# Mutating a nanobody against a bacterial DUF5655 domain-containing protein

Target sequence: MAQANEVIKDRYEALKAFLLALGDDVQIKELKNYIAFKRIRNFACIEFSPQAGKIYAYIKVNPGSVNIIEGFTRDVRNIGHWGTGDLEITIISDDDIERAKPLLARSYEIN

Starting nanobody (VHH) sequence: EVQLVESGGGLVQPGGSLTLSCAASGFTAGDYFTAWYRQAPGKKRELVAGITHVGNPYYMDSVKGRFTISRDNAKNSVYLQMNSLRAEDTAVYYCATVLKSNDGDPGDESNWDLWGQGTLVTVSS

Computed backbone of the complex, before any changes:
Amino acid sequence: MAQANEVIKDRYEALKAFLLALGDDVQIKELKNYIAFKRIRNFACIEFSPQAGKIYAYIKVNPGSVNIIEGFTRDVRNIGHWGTGDLEITIISDDDIERAKPLLARSYEIN
Amino acid sequence: EVQLVESGGGLVQPGGSLTLSCAASGFTAGDYFTAWYRQAPGKKRELVAGITHVGNPYYMDSVKGRFTISRDNAKNSVYLQMNSLRAEDTAVYYCATVLKSNDGDPGDESNWDLWGQGTLVTVSS
């Protein structure tokens, strides 16, 4: 419990710092079940799952333009979820944050 | 044809419990965010609880600790376990589903794609 909670908090803070650093136009909006990172419109929507030890990011990158990696990236175009974004990224480790950074930056640039 | 059907409503005394069911047909409930709303007479519908496609539960403060939302993918159903019921929990309970992603807030009833017909819960002596 405590170790998972602290680790998830640290990961989110690292993810948040990276997203904010993408540009000084980045704004945060907290909603009931997700946190939206936006410019004019959302480019990354973060769902926090502390019981599962996971962070999910929904980004506006075409899933057909990336190599889907089972357990890390998932095509969610046909899944109903809050926070727009066709590509789901699952973050369970600090390495996953590093792997996610190019995709997060790409969503920022496109949106 | 896509549909949500609620069941499990009824009359219960204060402090009692009920389990509501929301059965989905024409689509796989586990692929979507599903929520329970309620509407007391003369009031607006309000969000009660929701569950995401990855199984994360969310609750309004007024029911947190008393209500539990869950999903059974084998039965294609979402459930609301209601404990420690109070008179102010009396309402028609609706389930709703978001079929496409959107940037809205689940607390805004206009952001939902599909609604059930509702099931009445009466908490009374």
């Amino acid at each position: 419990m405590a170790q998972a909670n602290e680790v998830i908090k640290d990961r989110y803070e690292a993810l948040k710092a990276f997203l904010l650093a993408l540009g000084d136009d980045v704004q945060i909006k907290e909603l009931k079940n997700y946190i939206a990172f936006k410019r004019i419109r959302n480019f990354a929507c973060i769902e926090f799952s502390p019981q599962a030890g996971k962070i999910y990011a929904y980004i506006k990158v075409n899933p057909g333009s990336v190599n889907i990696i089972e357990g890390f990236t998932r095509d969610v175009r046909n899944i109903g979820h809050w926070g727009t974004g066709d590509l789901e990224i699952t973050i369970i480790s600090d390495d996953d944050i590093e792997r996610a950074k190019p995709l997060l930056a790409r969503s920022y640039e496109i949106n | 044809e896509v549909q949500l059907v609620e069941s499990g409503g009824g009359l219960v005394q204060p402090g009692g419990s009920l389990t509501l069911s929301c059965a989905a047909s024409g689509f796989t409930a586990g692929d979507y965010f599903t929520a329970w709303y309620r509407q007391a007479p003369g009031k607006k519908r309000e969000l009660v609880a929701g569950i995401t496609h990855v199984g994360n539960p969310y609750y309004m403060d007024s029911v947190k600790g008393r209500f539990t939302i869950s999903r059974d993918n084998a039965k294609n159903s979402v459930y609301l376990q209601m404990n420690s019921l109070r008179a102010e929990d009396t309402a028609v309970y609706y389930c709703a589903t978001v079929l496409k992603s959107n940037d809205g807030d689940p607390g805004d009833e206009s952001n939902w794609d599909l609604w059930g017909q509702g099931t009445l819960v009466t908490v009374s002596s």

Residues are numbered sequentially along each chain, without an antibody numbering scheme. The site on the target comprised strand residues, including Tyr34, Glu47 and Ser49, and loop residues, including Lys32, Asn33 and the stretch from Asn78 to Thr84. All three of the nanobody's complementarity-determining regions (CDRs) contacted it.

All structures and binding changes described here were computed predictions, and none was measured. Each variant was compared with its parent sequence, the best design up to that point.

## T52H/S101E/N102Q

In the starting nanobody, Thr52 of CDR2 hydrogen-bonded to target Glu47. In CDR3, Ser101 lay against target His81, while Asn102 touched target Trp82 and paired with the neighboring backbone. Predicted affinity fell when all three were replaced. The variant could not be placed reliably, and no single mutation could be blamed.

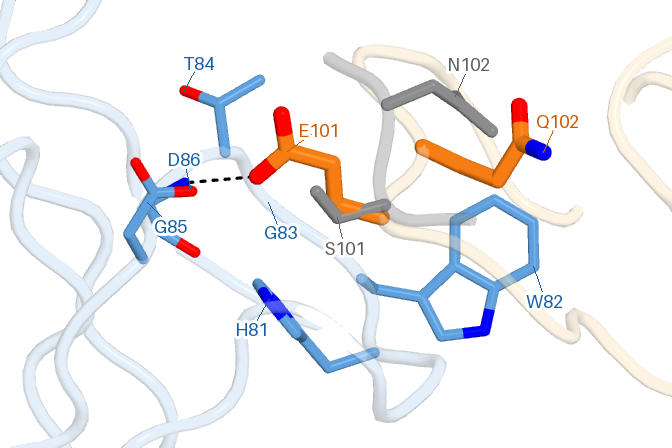
S101E and N102Q near target His81, Trp82 and Asp86, with old side chains in gray, new ones in orange and target residues in blue. These views use one predicted model apiece and draw its polar contacts as dashes; a bond that most other predictions lack is treated as absent in the text.

## V98A

This mutation shortened CDR3 Val98, which rested against target Trp82. The variant scored below the parent sequence. Its binding geometry was uncertain, but alanine probably covered less of the tryptophan's nonpolar ring.

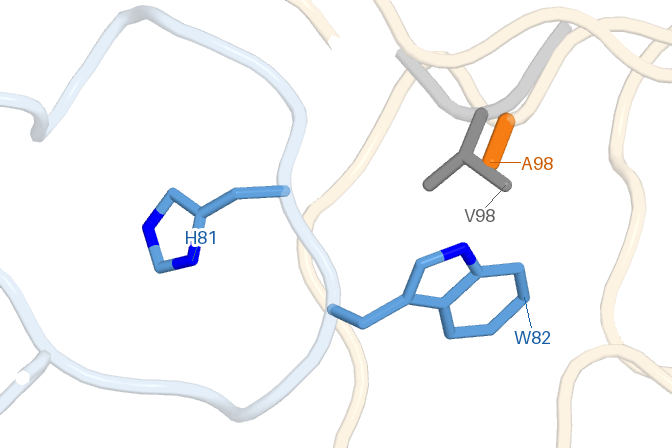
V98A beside target His81 and Trp82.

## N56F

Phenylalanine replaced CDR2 Asn56, which hydrogen-bonded to target Glu47 and touched target Ser49. Predicted binding was reduced, and no dependable complex emerged. A phenyl ring cannot donate a hydrogen bond to a carboxylate and may have been too large for this polar patch.

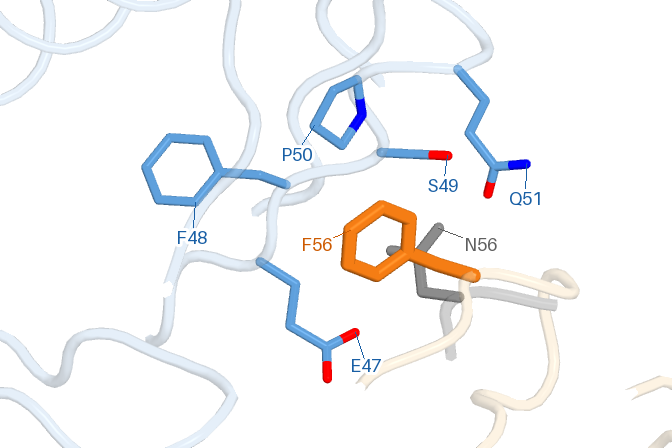
N56F near target Glu47, Phe48 and Ser49.

## T52Y

Nanobody Thr52, another partner of target Glu47, was changed on its own to tyrosine. The modelled interface deteriorated, leaving the new contacts unresolved. Tyrosine retains a hydroxyl but holds it much farther from the backbone, so it probably could not reproduce threonine's fit.

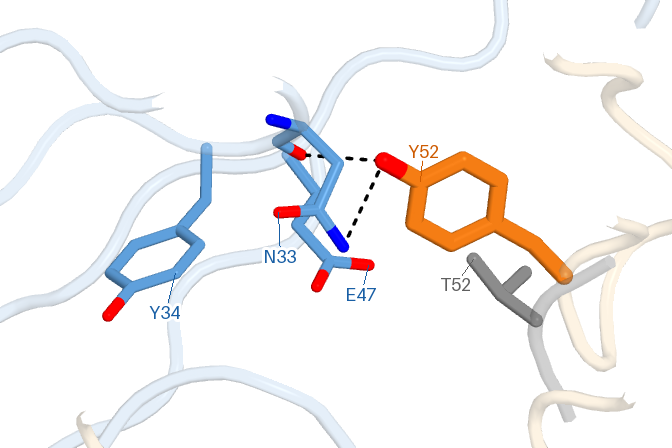
T52Y with target Asn33, Tyr34 and Glu47.

## F33N/N56H/N111W

Phe33 in CDR1 and Asn111 in CDR3 both touched target Trp82, while nanobody Asn56 bonded to target Glu47. With all three mutated, predicted affinity was far lower. No trustworthy structure explained the loss, although the mutations could have disturbed both patches at once.

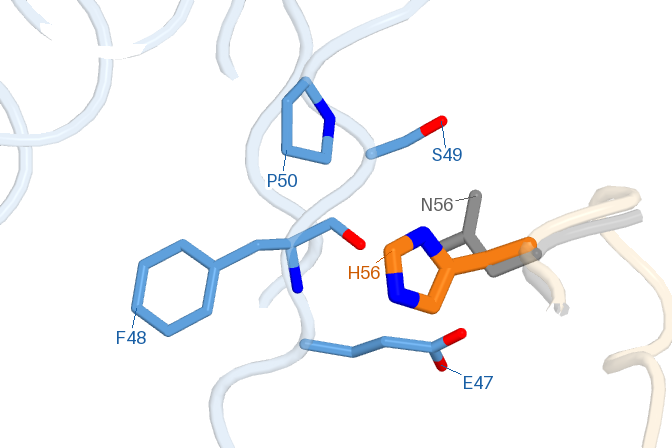
N56H near target Glu47, Phe48 and Ser49.

## S101F

An aromatic ring took the place of the small nanobody Ser101, next to target His81. Predicted affinity fell. The ring's position remained uncertain, but limited room beside the target loop was a plausible cause.

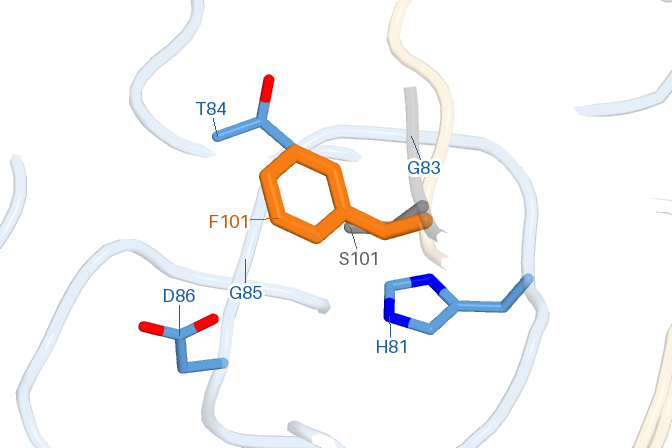
S101F beside target His81, Gly83 and Thr84.

## F33V

Nanobody Phe33, which met target Trp82 with its ring and target Gly80 through a backbone hydrogen bond, became valine. Predicted affinity rose sharply, and this variant became the parent sequence.

Val33 kept both contacts and also touched target His81. Nanobody Tyr58 gained a hydrogen bond to target Trp82, and nanobody Ser101 bonded to the target backbone at Ile79 and His81, although framework Met60 lost contact with target Lys32. A smaller hydrophobic side chain probably let the target loop settle more snugly among the CDRs.

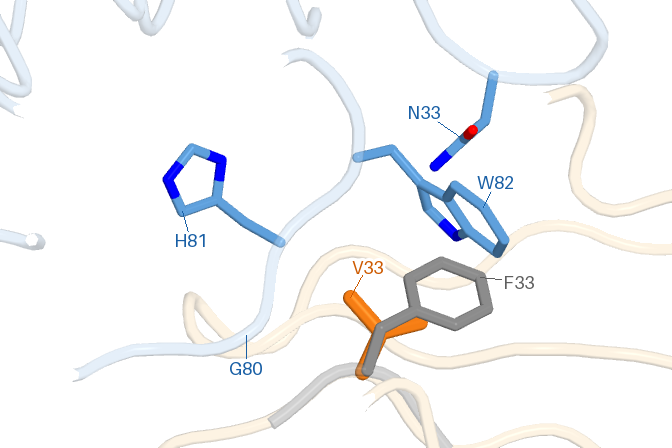
F33V with target Gly80, His81 and Trp82.

## S101A

Alanine removed the hydroxyl of nanobody Ser101, which now hydrogen-bonded to target Ile79 and His81. Predicted binding was essentially unchanged, so the parent sequence was retained.

Ala101 still touched target His81. CDR1 lost its contacts with target Gly80, while its Asp31 gained a salt bridge to target Arg74. Either the serine's bonds contributed little, or the rearrangement compensated for them.

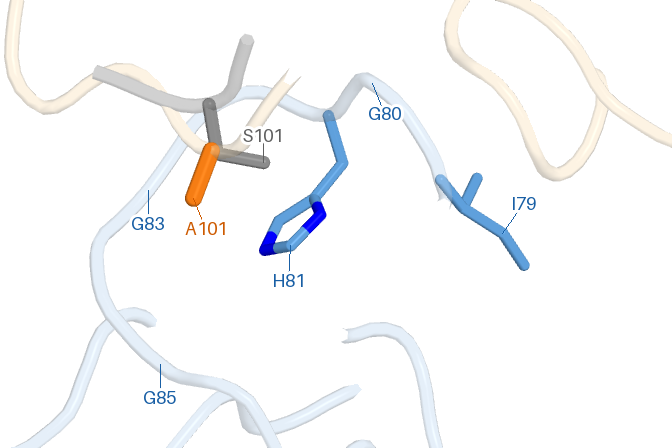
S101A near target Ile79, Gly80 and His81.

## S101V/G107L

Valine replaced the hydrogen-bonding Ser101, and leucine replaced Gly107, a CDR3 residue with no consistent target contact. The variant scored above the parent sequence, and both mutations were carried forward.

Val101 lay against target His81 and Thr84, and Leu107 reached target Lys32, whose long aliphatic stem can accommodate a hydrophobic neighbor. CDR1 again exchanged contacts with target Gly80 for the salt bridge to target Arg74. Added nonpolar contact may have helped, but neither mutation was tested alone.

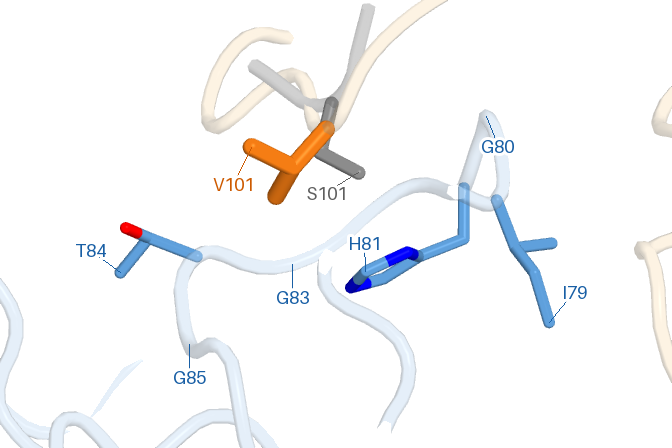
S101V beside target His81 and Thr84.

## P106Q

CDR3 Pro106, nestled against target Lys32 and Trp82, was mutated to glutamine. The modelled interface deteriorated severely, with no reliable binding geometry. A flexible polar residue probably sacrificed both the compact nonpolar surface of proline and its restraint on the loop.

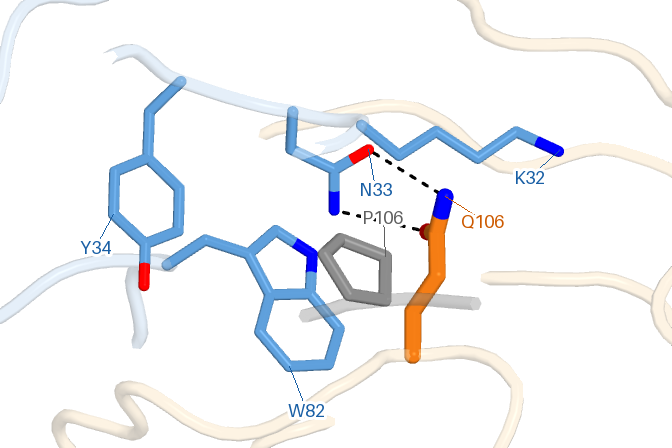
P106Q with target Lys32, Tyr34 and Trp82.

## T52V/N102F/G104P

These mutations altered three hydrogen-bonding nanobody residues: Thr52 bonded to target Glu47, the Asn102 backbone to target His81 and Gly83, and the Gly104 backbone to target Tyr34. Predicted binding was greatly reduced, and the new contacts could not be assigned. Valine lacks a hydroxyl, phenylalanine adds bulk and proline removes a backbone NH, any of which might have contributed.

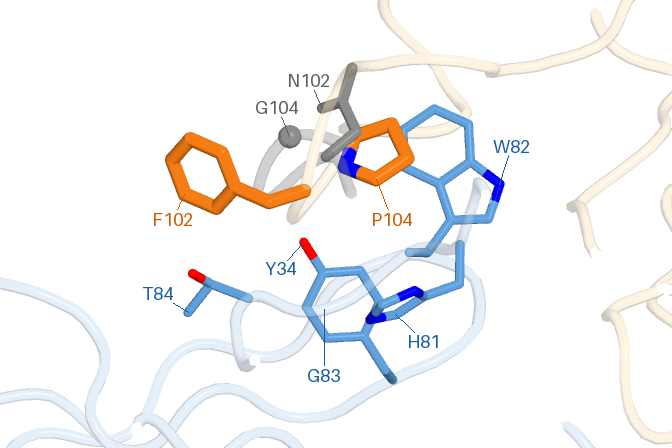
N102F and G104P overlaid on the parent's pose, near target Tyr34, His81 and Trp82.

## T52R/N102L

Arginine replaced nanobody Thr52 beside target Glu47, and leucine replaced nanobody Asn102 beside target Trp82. This pair scored far below the parent sequence and gave no credible complex. Arginine complements glutamate in charge but may have been too long here, although its effect could not be separated from that of leucine.

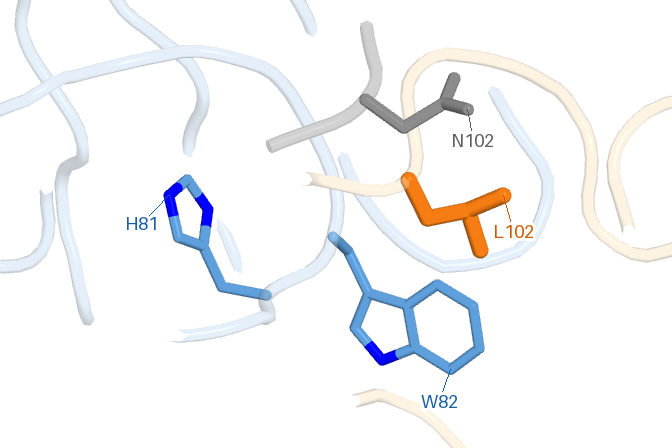
N102L next to target His81 and Trp82.

## V98A/D103F

In the parent sequence, Val98 touched target Gly80, His81 and Trp82, while Asp103 touched target Thr84 and bonded through its backbone to target Tyr34. Mutating both made predicted affinity fall steeply. The complex was too uncertain to interpret. V98A had already been unfavorable alone, and a large hydrophobe in the polar surroundings of position 103 may have added to the loss.

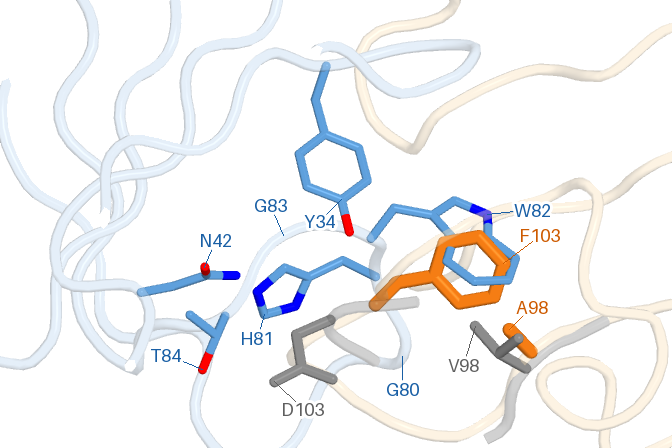
D103F and V98A overlaid on the parent's pose, with target Tyr34, Asn42, Trp82 and Thr84.

## D31E/K100H

Glutamate lengthened nanobody Asp31, the salt-bridge partner of target Arg74, and histidine replaced CDR3 Lys100, which only grazed target Ile79, Gly80 and His81. Predicted affinity stayed about level, and neither mutation was kept. Glu31 preserved the salt bridge and His100 remained peripheral, consistent with a largely undisturbed interface.

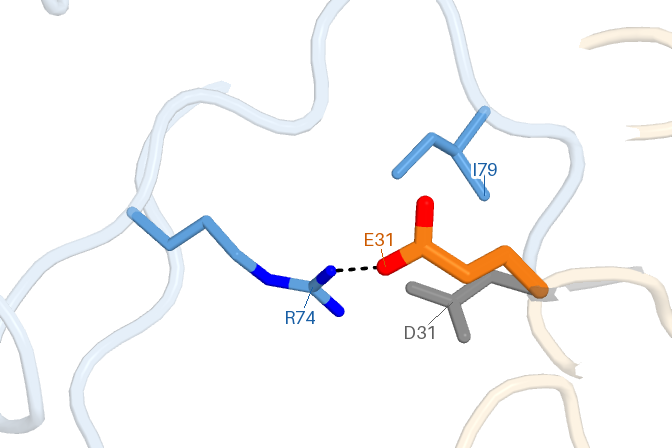
D31E near target Arg74 and Ile79.

## P106I

Isoleucine was substituted for nanobody Pro106 at its contact with target Lys32 and Trp82. Predicted affinity was lower. Ile106 retained both partners and added target Asn33, but nanobody Tyr58 lost contact with target Lys32. Together with the larger penalty for glutamine, this suggested that nonpolar character mattered here and that proline's ring supplied an additional advantage in shape or rigidity.

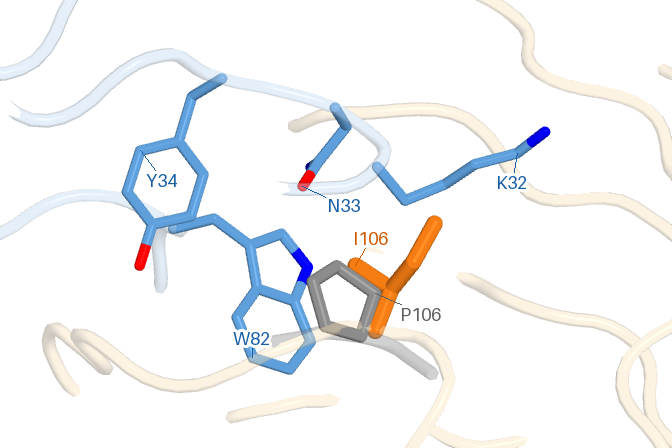
P106I with target Lys32, Asn33 and Trp82.

## K100R/V101S/W112Y

Three CDR3 residues changed together: the peripheral Lys100, Val101 against target His81 and Thr84, and Trp112 against target Trp82. The modelled interface improved, making this variant the parent sequence.

Arg100 had no persistent partner, Ser101 recovered its hydrogen bonds to target Ile79 and His81, and Tyr112 maintained the aromatic contact with target Trp82. Nanobody Asp31 left target Arg74 for target Ile79 and Gly80, while nanobody Val98 lost contact with target Gly80 and His81. The gain could not be assigned to one mutation, but it suggested that valine was dispensable at position 101.

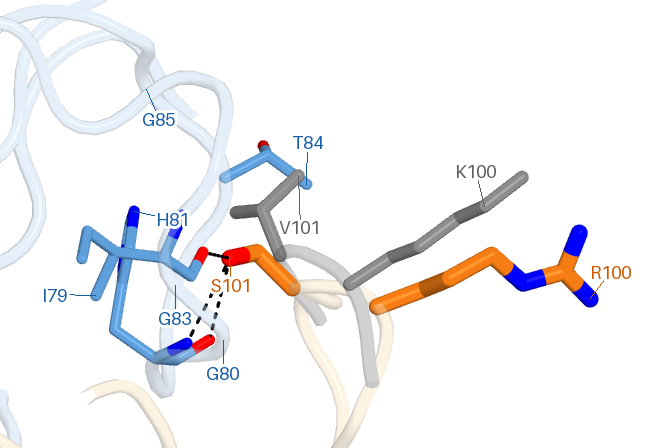
V101S and K100R near target Ile79, Gly80 and His81.

## D103N

Nanobody Asp103 hydrogen-bonded to target Asn42 and Thr84, and through its backbone to target Tyr34. Asparagine preserved its size while removing its charge. Predicted affinity was much lower.

Asn103 kept the backbone bond and still touched target Thr84, but its other hydrogen bonds disappeared, as did those from nanobody Ser101 to the target backbone. The site probably favored a carboxylate, in which both oxygens accept hydrogen bonds. Attraction to target Lys60 may also have mattered, as it had formed a salt bridge with Asp103 in the starting complex.

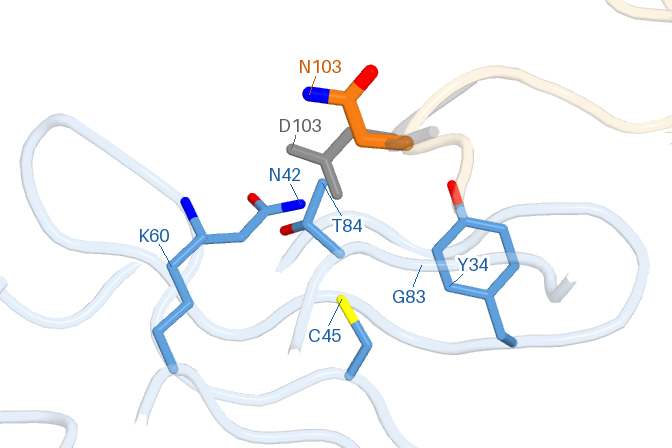
D103N among target Tyr34, Asn42, Lys60 and Thr84.

## Y32V/Y58L

Two nanobody tyrosines became aliphatic. Tyr32 had touched target Ile79 and Gly80, while Tyr58 had touched target Lys32 and Asn33 and hydrogen-bonded to target Trp82. The variant scored about the same as the parent sequence and was not adopted.

Val32 only brushed target Gly80, whereas Leu58 lay against the same partners as the tyrosine it replaced. Neither aromatic ring appeared essential, though opposing effects could have cancelled.

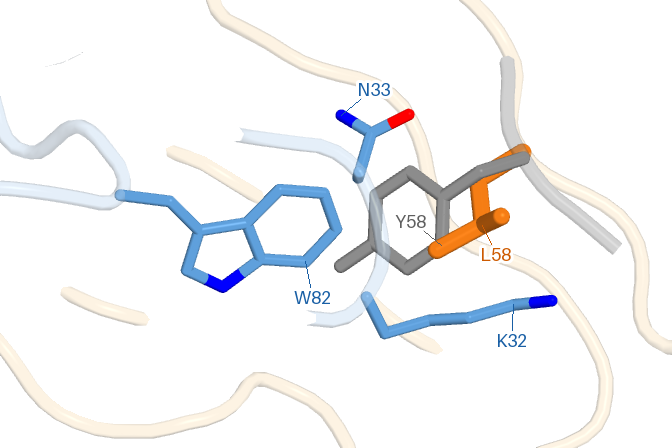
Y58L beside target Lys32, Asn33 and Trp82.

## V33D/S101H

Aspartate replaced nanobody Val33, which sat against target His81 and Trp82, and histidine replaced nanobody Ser101, which bonded to target Ile79 and His81. Predicted binding was strongly reduced.

Asp33 kept the ring contacts but lost the backbone bond to target Gly80. His101 hydrogen-bonded to target Val76, Ile79 and His81, so the contacts alone did not explain so large a drop. Burying a charge beside tryptophan and crowding position 101 were both possible costs.

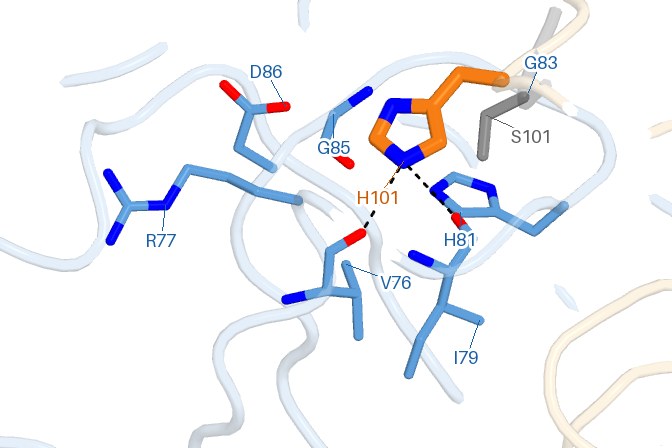
S101H near target Val76, Ile79, His81 and Asp86.

## The resulting design: F33V/K100R/G107L/W112Y

Best sequence overall: EVQLVESGGGLVQPGGSLTLSCAASGFTAGDYVTAWYRQAPGKKRELVAGITHVGNPYYMDSVKGRFTISRDNAKNSVYLQMNSLRAEDTAVYYCATVLRSNDGDPLDESNYDLWGQGTLVTVSS

This design had a confidently modelled interface and far higher predicted affinity than the starting nanobody. Position 101 had passed through valine and returned to serine.

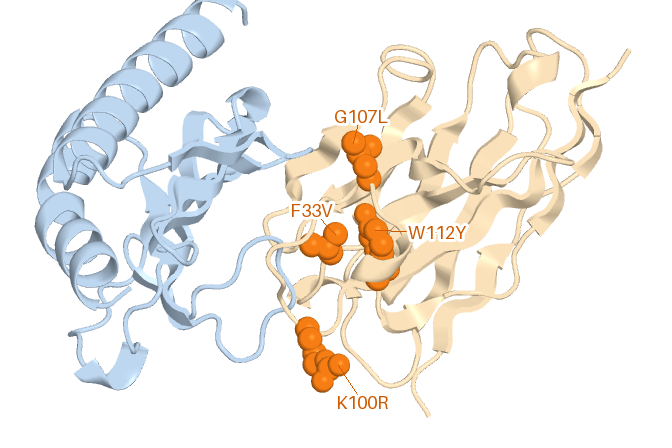
The whole final complex, with the target in pale blue, the nanobody in pale orange and side chains that differ from the start as orange spheres.

## What the predictions favored for this target

The modelled interface centered on target Trp82 and its loop, surrounded by nanobody Val33, Tyr58, Val98, Asn102, Pro106, Asn111 and Tyr112. Single mutations favored compact nonpolar side chains here: valine over phenylalanine at 33, valine over alanine at 98, and proline over isoleucine or glutamine at 106. Nanobody Leu107, against target Lys32, was supported only in combination with another mutation, and Arg100 and Tyr112 were likewise never isolated.

Around this core, the predictions favored short polar nanobody residues: Thr52 and Asn56 facing target Glu47, and especially a negatively charged Asp103 facing target Asn42 and Thr84. Position 101 suited a small side chain such as serine, alanine or valine. Nanobody positions 31, 32, 58 and 100 appeared more permissive.

The predictions argued against large aromatic rings at nanobody positions 52, 56 and 101, and against losing the proline at 106 or the charge at 103. Polar residues at 33 and replacements for Asn102 also warranted caution, although they were tested only alongside other mutations.